# Minibinder designs against a DinB family protein

The target is a DinB family protein from Phycisphaerae.

Target sequence: MSDDQHLLRHMLAVIAYRGGNVLRNAPADFGATRIRDDTRSAVEILAHINDVLYWGLTKVQGDPVLNERPAGKWREQLDDFYDLLARFDETLRSMDELPCSPARLLAGPLADTLTHIGQLATLRKLAGSPVRGESYFAADIETGRVGPDQAAPVKEKR

Starting binder: MTRREFRAEFVARLRELFARFGIDLDEEEAFAMFDLADIPGDDPEAFEEVLAQIERILRRQAR

Modelled complex:
Amino acid sequence: MSDDQHLLRHMLAVIAYRGGNVLRNAPADFGATRIRDDTRSAVEILAHINDVLYWGLTKVQGDPVLNERPAGKWREQLDDFYDLLARFDETLRSMDELPCSPARLLAGPLADTLTHIGQLATLRKLAGSPVRGESYFAADIETGRVGPDQAAPVKEKR
Amino acid sequence: MTRREFRAEFVARLRELFARFGIDLDEEEAFAMFDLADIPGDDPEAFEEVLAQIERILRRQAR
Repeated sequence: MSDDQHLLRHMLAVIAYRGGNVLRNAPADFGATRIRDDTRSAVEILAHINDVLYWGLTKVQGDPVLNERPAGKWREQLDDFYDLLARFDETLRSMDELPCSPARLLAGPLADTLTHIGQLATLRKLAGSPVRGESYFAADIETGRVGPDQAAPVKEKR
Repeated sequence: MTRREFRAEFVARLRELFARFGIDLDEEEAFAMFDLADIPGDDPEAFEEVLAQIERILRRQAR
């Protein structure tokens, strides 16, 4: 596995860690939270994250597919998020070499996912269920750990 | 006013609004909420309507 593949896998671990903080313990109706009728709700944002991750995964597999499916239920999108991270991580771990630019994967689907995770964090505050901030520089993020079980914060913010 | 100035004013107003409800909204989170609000152009009427809608949501959560 190349240094680029390892770094991309670490980025997936960052997504799992930061995404997990926002997705964990969300209120039952969080998926319907939106600023206004013409903006994405939380479940629509998570569905978009999953479409972007799926595109990234299929791009690495050599046959990119962009599906823009209607959002479903929050639980379905939550399960898909972790399934896609696990599949993406395993694909990067096991493949001989990347068929596409690692810099473009970082700038595109992976950075886009983090932007949308930040949007979900903001919607948590709007829904009255804020997530406590932390230093992600200090966070215990481990390459290959892309599931819902993540380390506790090392340095919490107020 | 420029889009950057419009955004900066929205962010400042948003942070003040959340602070009135005891919620600390940092600058990065406020920028994310500006992007989510999708306010067309630099429309001052839409600007105020979005802040009013956010305030109504926050008042319901405070009950």

All structures and binding effects described here are computed, and none has been measured.

## The binder's first loop and helix faces

Design 1 makes the edit D26V in a binder loop, where the aspartate only grazes target K125. Predicted affinity is about the same, and the starting binder stays the best design so far. The variant cannot be placed reliably on the target, but the acid seems to contribute little.

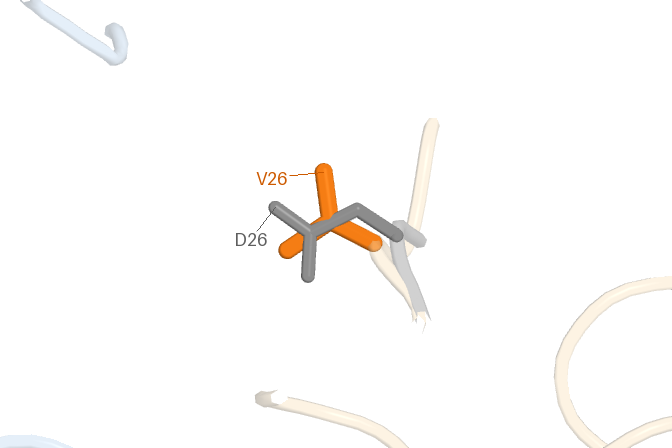
D26V, with no target residue near enough to draw; close-ups show the old side chain in gray, the new one in orange and target residues in blue. Each close-up shows one of several predicted models, with close polar atoms joined by dashes; the text counts only contacts that most of the models share.

Design 2, D26K/M33S, changes the same loop residue along with M33, which lies in helix 2 against target I35 and T122. It ranks level with the start. Its binding mode is uncertain, so the contacts cannot explain why trading a long nonpolar side chain for serine costs so little.

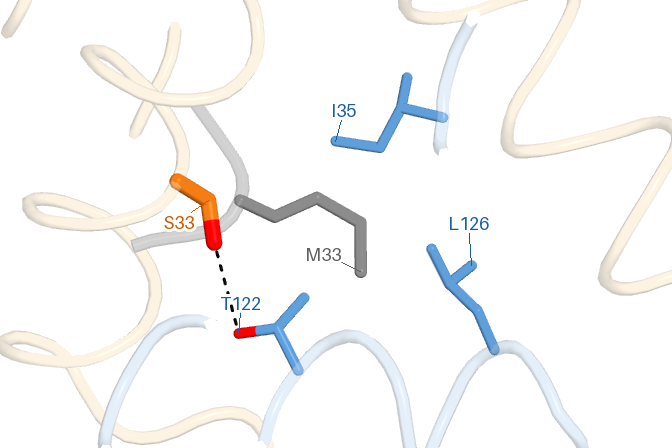
M33S with target I35, T122 and L126.

In design 3, V50I enlarges a helix 3 valine that brushes target I35 and R36. Predicted affinity decreases. No dependable pose emerges, though one possibility is that the site has little room for the added carbon.

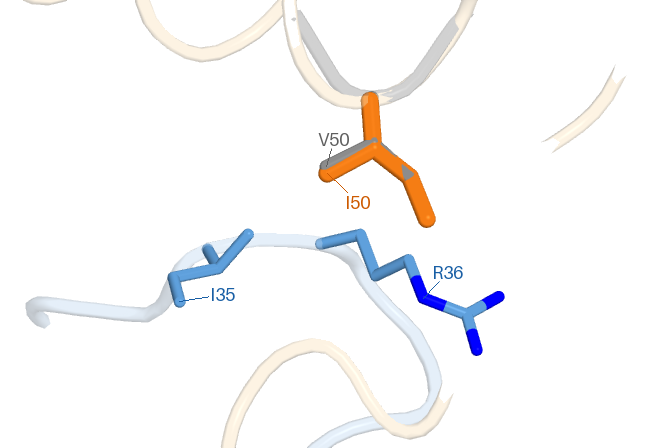
V50I with target I35 and R36.

Design 4 is F18L/M33F. In helix 1, F18 rests on target K125 and L126, while M33 covers target I35 and T122. The ranking hardly moves. L18 makes no lasting contact, but F33 keeps the methionine's partners and extends to target K125 and L126. Binder L36 adds target T122, while binder I23 and D24 lose their hold on target K125. The new ring may simply make up for contacts lost elsewhere.

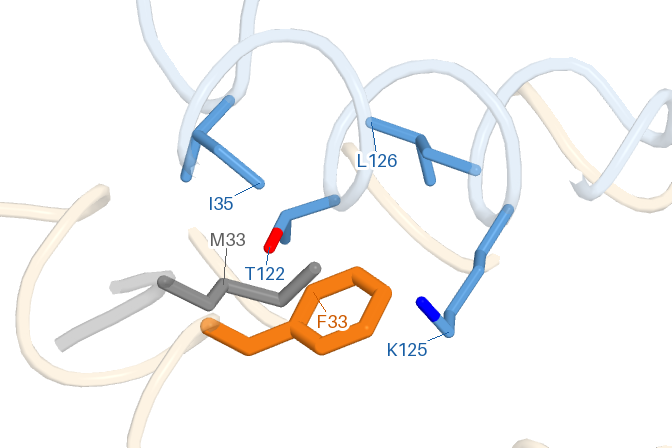
M33F with target I35, T122, K125 and L126.

Design 5, I39K/I54K, replaces a loop isoleucine at the edge of target R36 and a helix 3 isoleucine that lies against target I35. It ranks worse than the start. The pose is unresolved. Positive charge would be a poor match beside either an arginine or a nonpolar side chain, but the two edits cannot be judged separately.

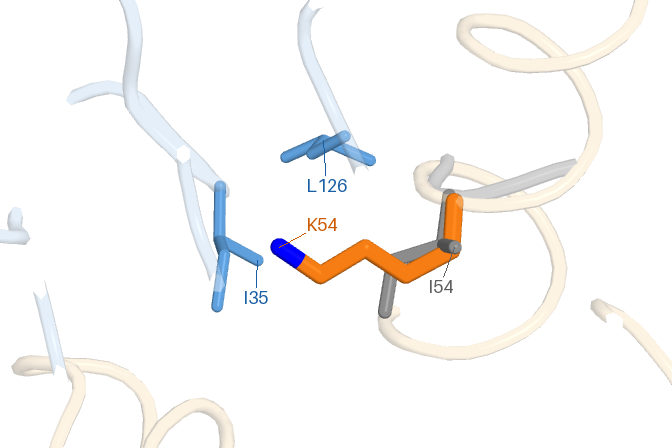
I54K laid onto the earlier design's pose, with target I35 and L126.

Design 6 changes two helix 2 residues with M33W/L36M. M33 touches target I35 and T122, and L36 touches target I35, Q119 and L123. Predicted affinity decreases, and the variant has no well-defined position on the target. Either the bulk of tryptophan or the loss of leucine's branched shape could be responsible.

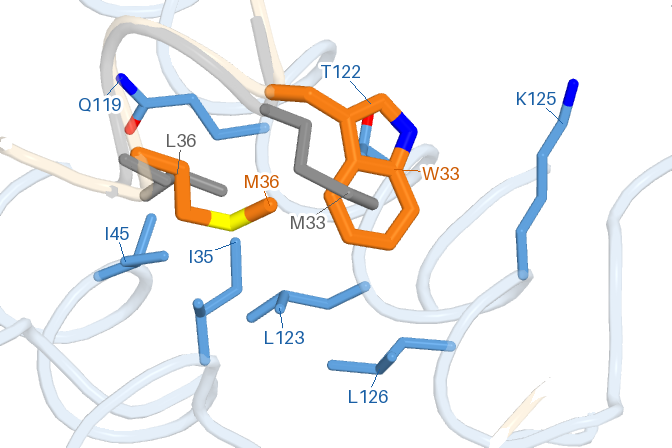
M33W/L36M with target I35, I45, Q119, T122, L123, K125 and L126.

## Helix 2 and its neighbors around target I35 and Q119

Design 7 is A32G/A37L, both in helix 2. A32 makes only glancing contact with target T122. A37 sits against target I35 and forms a backbone hydrogen bond with target R36. Predicted affinity increases greatly, making this the best design so far, and both edits are carried forward.

G32 now forms a backbone hydrogen bond with target Q119, and L37 lies on target I35, without the earlier hydrogen bond. The surrounding contacts shift as well. Binder L25 gains target T122, binder M33 trades target I35 for Q119, and binder L36 reaches target I45. Binder F18 and E29 no longer pack against target K125. Removing a methyl group may let the helix approach Q119 while leucine covers more of I35, but this design does not show how the credit divides.

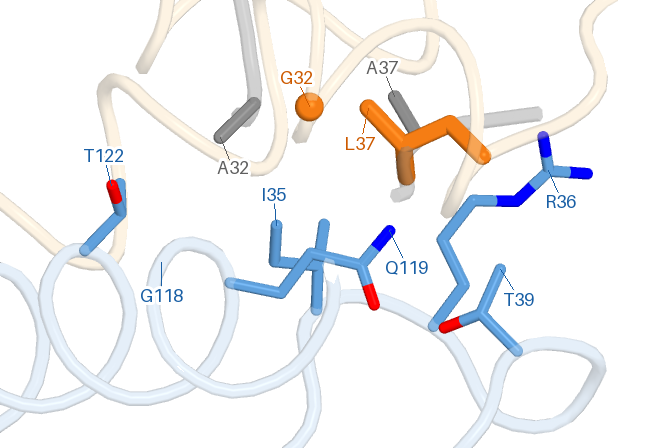
A32G/A37L with target I35, R36, T39, G118, Q119 and T122.

Design 8 adds V50I/Q53I in helix 3. At this stage V50 rests on target R36, while Q53 lies against target I35 and hydrogen-bonds to its backbone. The pair ranks worse than design 7. Both isoleucines contact target R36, and position 53 loses its interactions with target I35. That loss may matter, although V50I was already unfavorable alone in the starting binder.

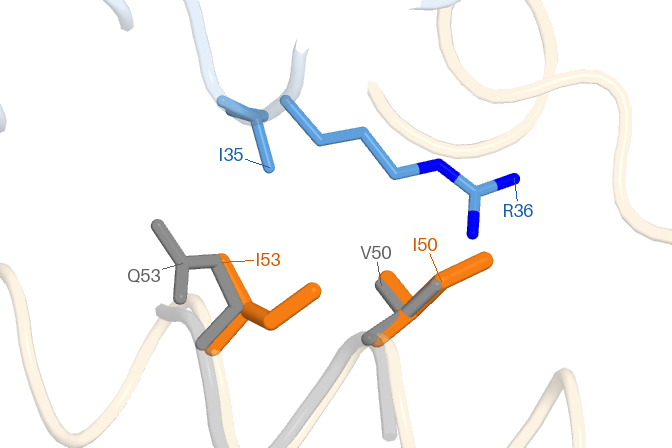
V50I/Q53I with target I35 and R36.

The single edit in design 9, L36N, replaces the leucine that now nestles among target R40, I45 and Q119. Predicted affinity decreases sharply, and no reliable pose remains. Asparagine is branched like leucine but polar, which suggests that this site needs a hydrocarbon surface against the isoleucine and the carbon stems of the arginine and glutamine.

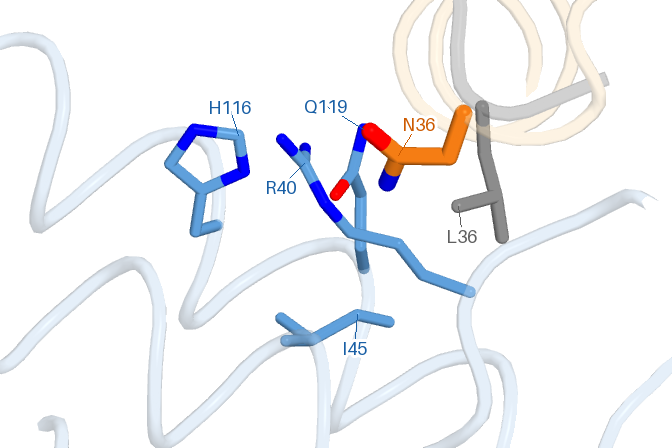
L36N laid onto the earlier design's pose, with target R40, I45, H116 and Q119.

Design 10, L36M/I54F, changes that same leucine together with I54, which contacts target I35. It ranks worse than the best design so far. M36 keeps only target Q119, letting go of R40 and I45. F54 spans target I35 and L126, and binder F18 picks up target T122. The added aromatic contacts may fail to offset a looser fit at position 36, though neither edit is isolated.

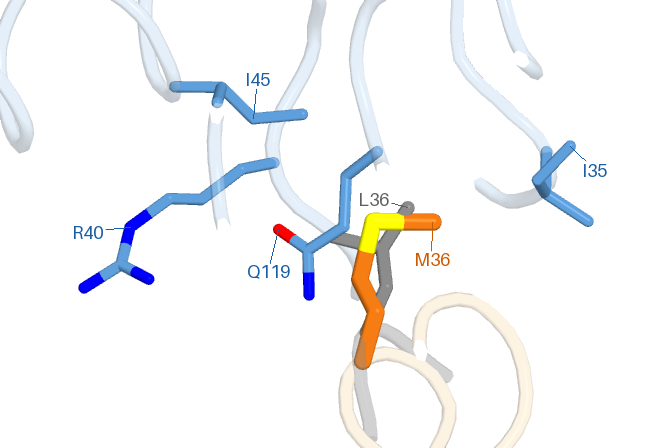
L36M with target I35, R40, I45 and Q119.

Design 11 is L36K/Q61R. L36 is the residue against target R40, I45 and Q119, and Q61, late in helix 3, touches target A127. A large decrease in predicted affinity follows, with the binding mode left uncertain. Lysine would bring a positive charge into a nonpolar contact beside target R40. That reading agrees with L36N, but Q61R may also contribute.

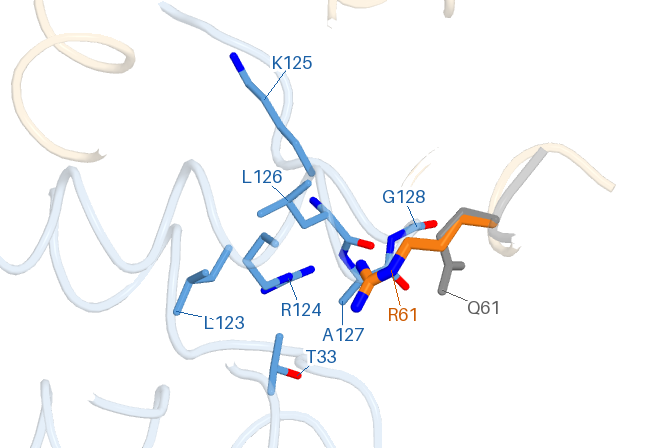
Q61R laid onto the earlier design's pose, with target T33, L123, R124, K125, L126, A127 and G128.

In design 12, L37N replaces the helix 2 leucine lying on target I35. It ranks worse, so design 7 stands. N37 still touches target I35 and also reaches T39, but an amide is probably a poorer cover for isoleucine than a hydrocarbon is. Touching more residues need not make a better interface.

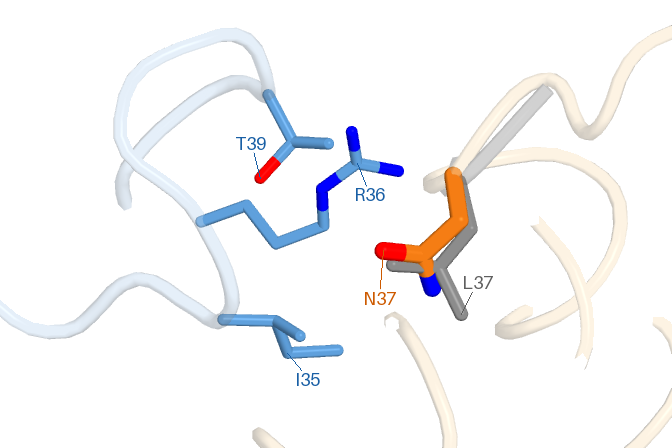
L37N with target I35, R36 and T39.

## Helix 3 and the polar rim

Design 13 makes the edit I57M in helix 3, where the isoleucine contacts target L126. Predicted affinity increases, and I57M joins A32G/A37L in the best design so far. M57 keeps target L126 and also reaches I35, so its longer, flexible side chain plausibly joins two nonpolar patches. Binder F18 regains target K125. Binder Q53 loses its hydrogen bond to the backbone of target I35, which suggests that this bond is dispensable.

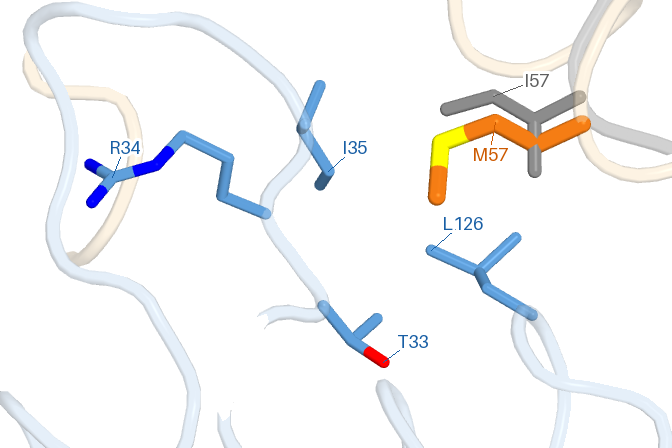
I57M with target T33, R34, I35 and L126.

Design 14, D35E, lengthens an acid in the binder's helix 2 that skims target Q119. It ranks about even with design 13 and is not kept. E35 only brushes target T115 and Q119, probably too lightly to matter. Binder Q53 recovers its hydrogen bond to the target I35 backbone, with no evident benefit.

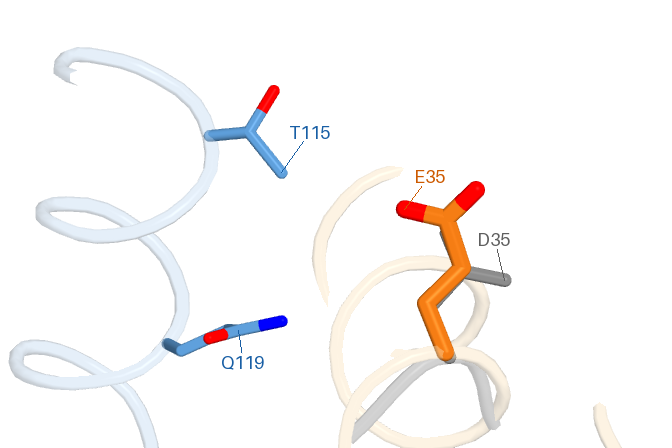
D35E with target T115 and Q119.

In design 15, Q53Y replaces the helix 3 glutamine that lies against target I35. This design ranks far worse than the best so far. Y53 contacts target R36 instead of I35, so the ring may be too bulky for the glutamine's place. A lost hydrogen bond is not the explanation, since design 13 already lacks it.

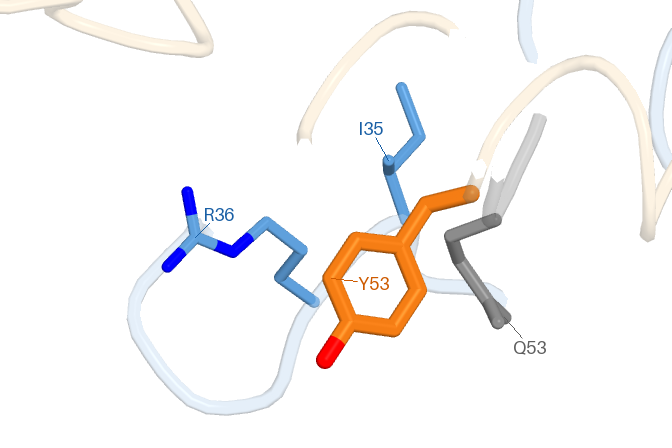
Q53Y with target I35 and R36.

Design 16, D24N, neutralizes a binder loop residue that forms a backbone hydrogen bond with target K125. Predicted affinity is essentially unchanged, and design 13 remains the reference. N24 keeps the bond, as expected if the interaction depends on the backbone rather than on side-chain charge.

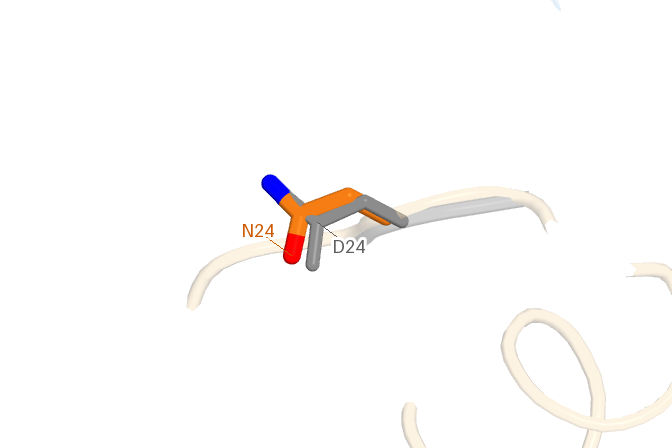
D24N, with no target residue close enough to be drawn.

## The end of helix 2 and the target loop

Design 17 is L25T/L37N. In the binder's first loop, L25 lightly touches target T122 and K125, while L37 now rests on both target I35 and R36. Predicted affinity decreases steeply. T25 only grazes target K125, and N37 contacts target I35 and T39 but not R36. The drop exceeds that of L37N alone, though that was on an earlier binder. L25 may help support the binder's fold, since its faint target contacts explain little.

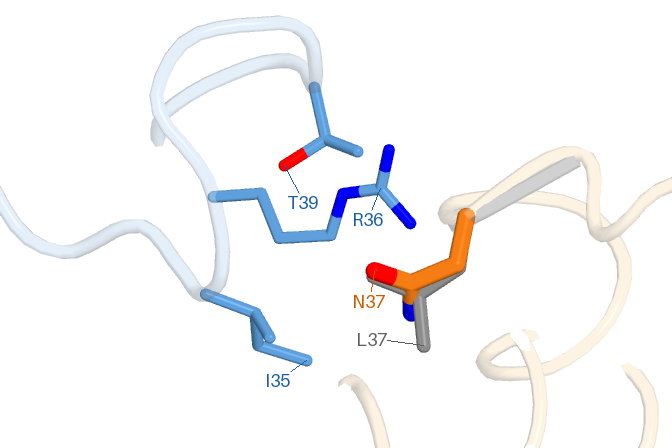
L37N with target I35, R36 and T39.

With L37I, design 18 puts an isomer in place of the leucine on target I35 and R36. The ranking stays about the same, and leucine is retained. I37 touches target I35 and T39, just as asparagine does. Because the partners match and the outcomes differ, nonpolar character probably matters more here than contact with target R36.

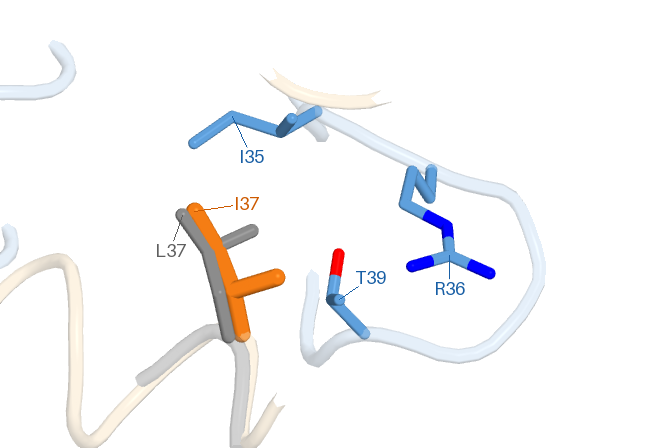
L37I with target I35, R36 and T39.

Design 19, L37N/Q53I, changes the leucine on target I35 and R36 along with the glutamine on target I35. It ranks worse than design 13. N37 again contacts target I35 and T39, I53 touches target I35 and R36, and binder L36 gains target R40. The polar residue at 37 could account for the decrease, leaving the effect of Q53I itself unclear.

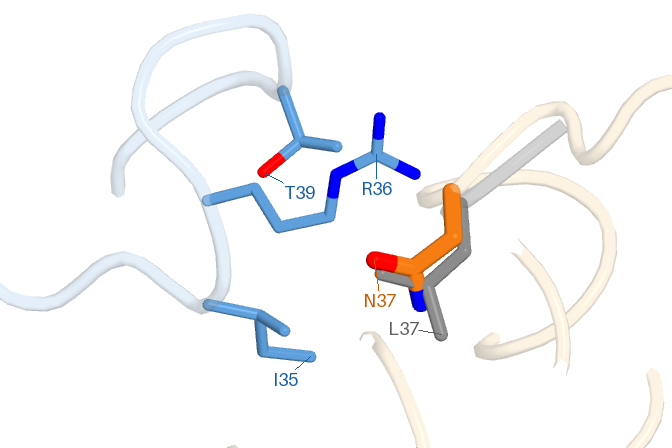
L37N with target I35, R36 and T39.

## The complete interface

The best design overall is design 13, which carries A32G/A37L/I57M. It ranks far better than the starting binder, and its interface is predicted with confidence.

Final binder: MTRREFRAEFVARLRELFARFGIDLDEEEAFGMFDLLDIPGDDPEAFEEVLAQIERMLRRQAR

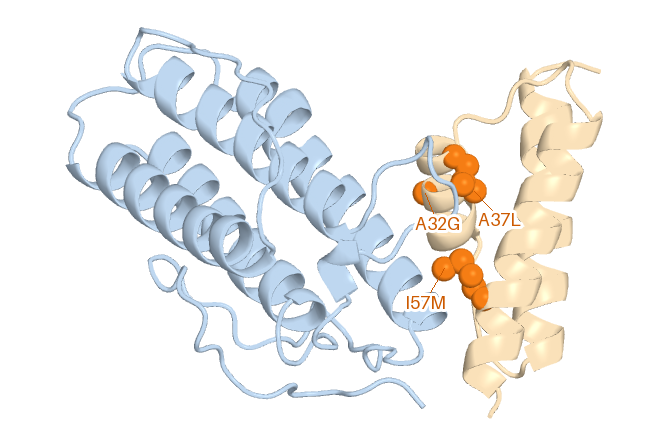
The whole final complex, with the target in pale blue, the binder in pale orange and the side chains that differ from the start as orange spheres.

The predictions favor a binder that surrounds target I35 with closely fitting, mostly nonpolar side chains. Binder L37, Q53, I54 and M57 share this job. Position 37 accepts leucine or isoleucine, and methionine at 57 reaches both target I35 and L126. Beside them, binder V50 rests on target R36.

Along helix 2, the predictions favor leucine at 36 against target I45 and Q119, since every design that replaces it ranks worse. Glycine at 32 hydrogen-bonds through its backbone to target Q119, although its benefit is seen only together with A37L. Binder M33 covers target Q119 and T122, and this position appears more tolerant.

On the other flank, binder F18 and L58 lie on target L126, and binder Q61 meets target A127 and G128. Target K125 is held by packing from binder F18 and I23, a backbone hydrogen bond from D24 and a salt bridge from E29. The edits tried at binder positions 24, 26 and 35 make little predicted difference.

The predictions argue against asparagine at binder position 36 or 37, tyrosine at 53 and isoleucine at 50. Lysine at 36 or 54 and threonine at 25 are also suspect, though each appears only alongside another edit.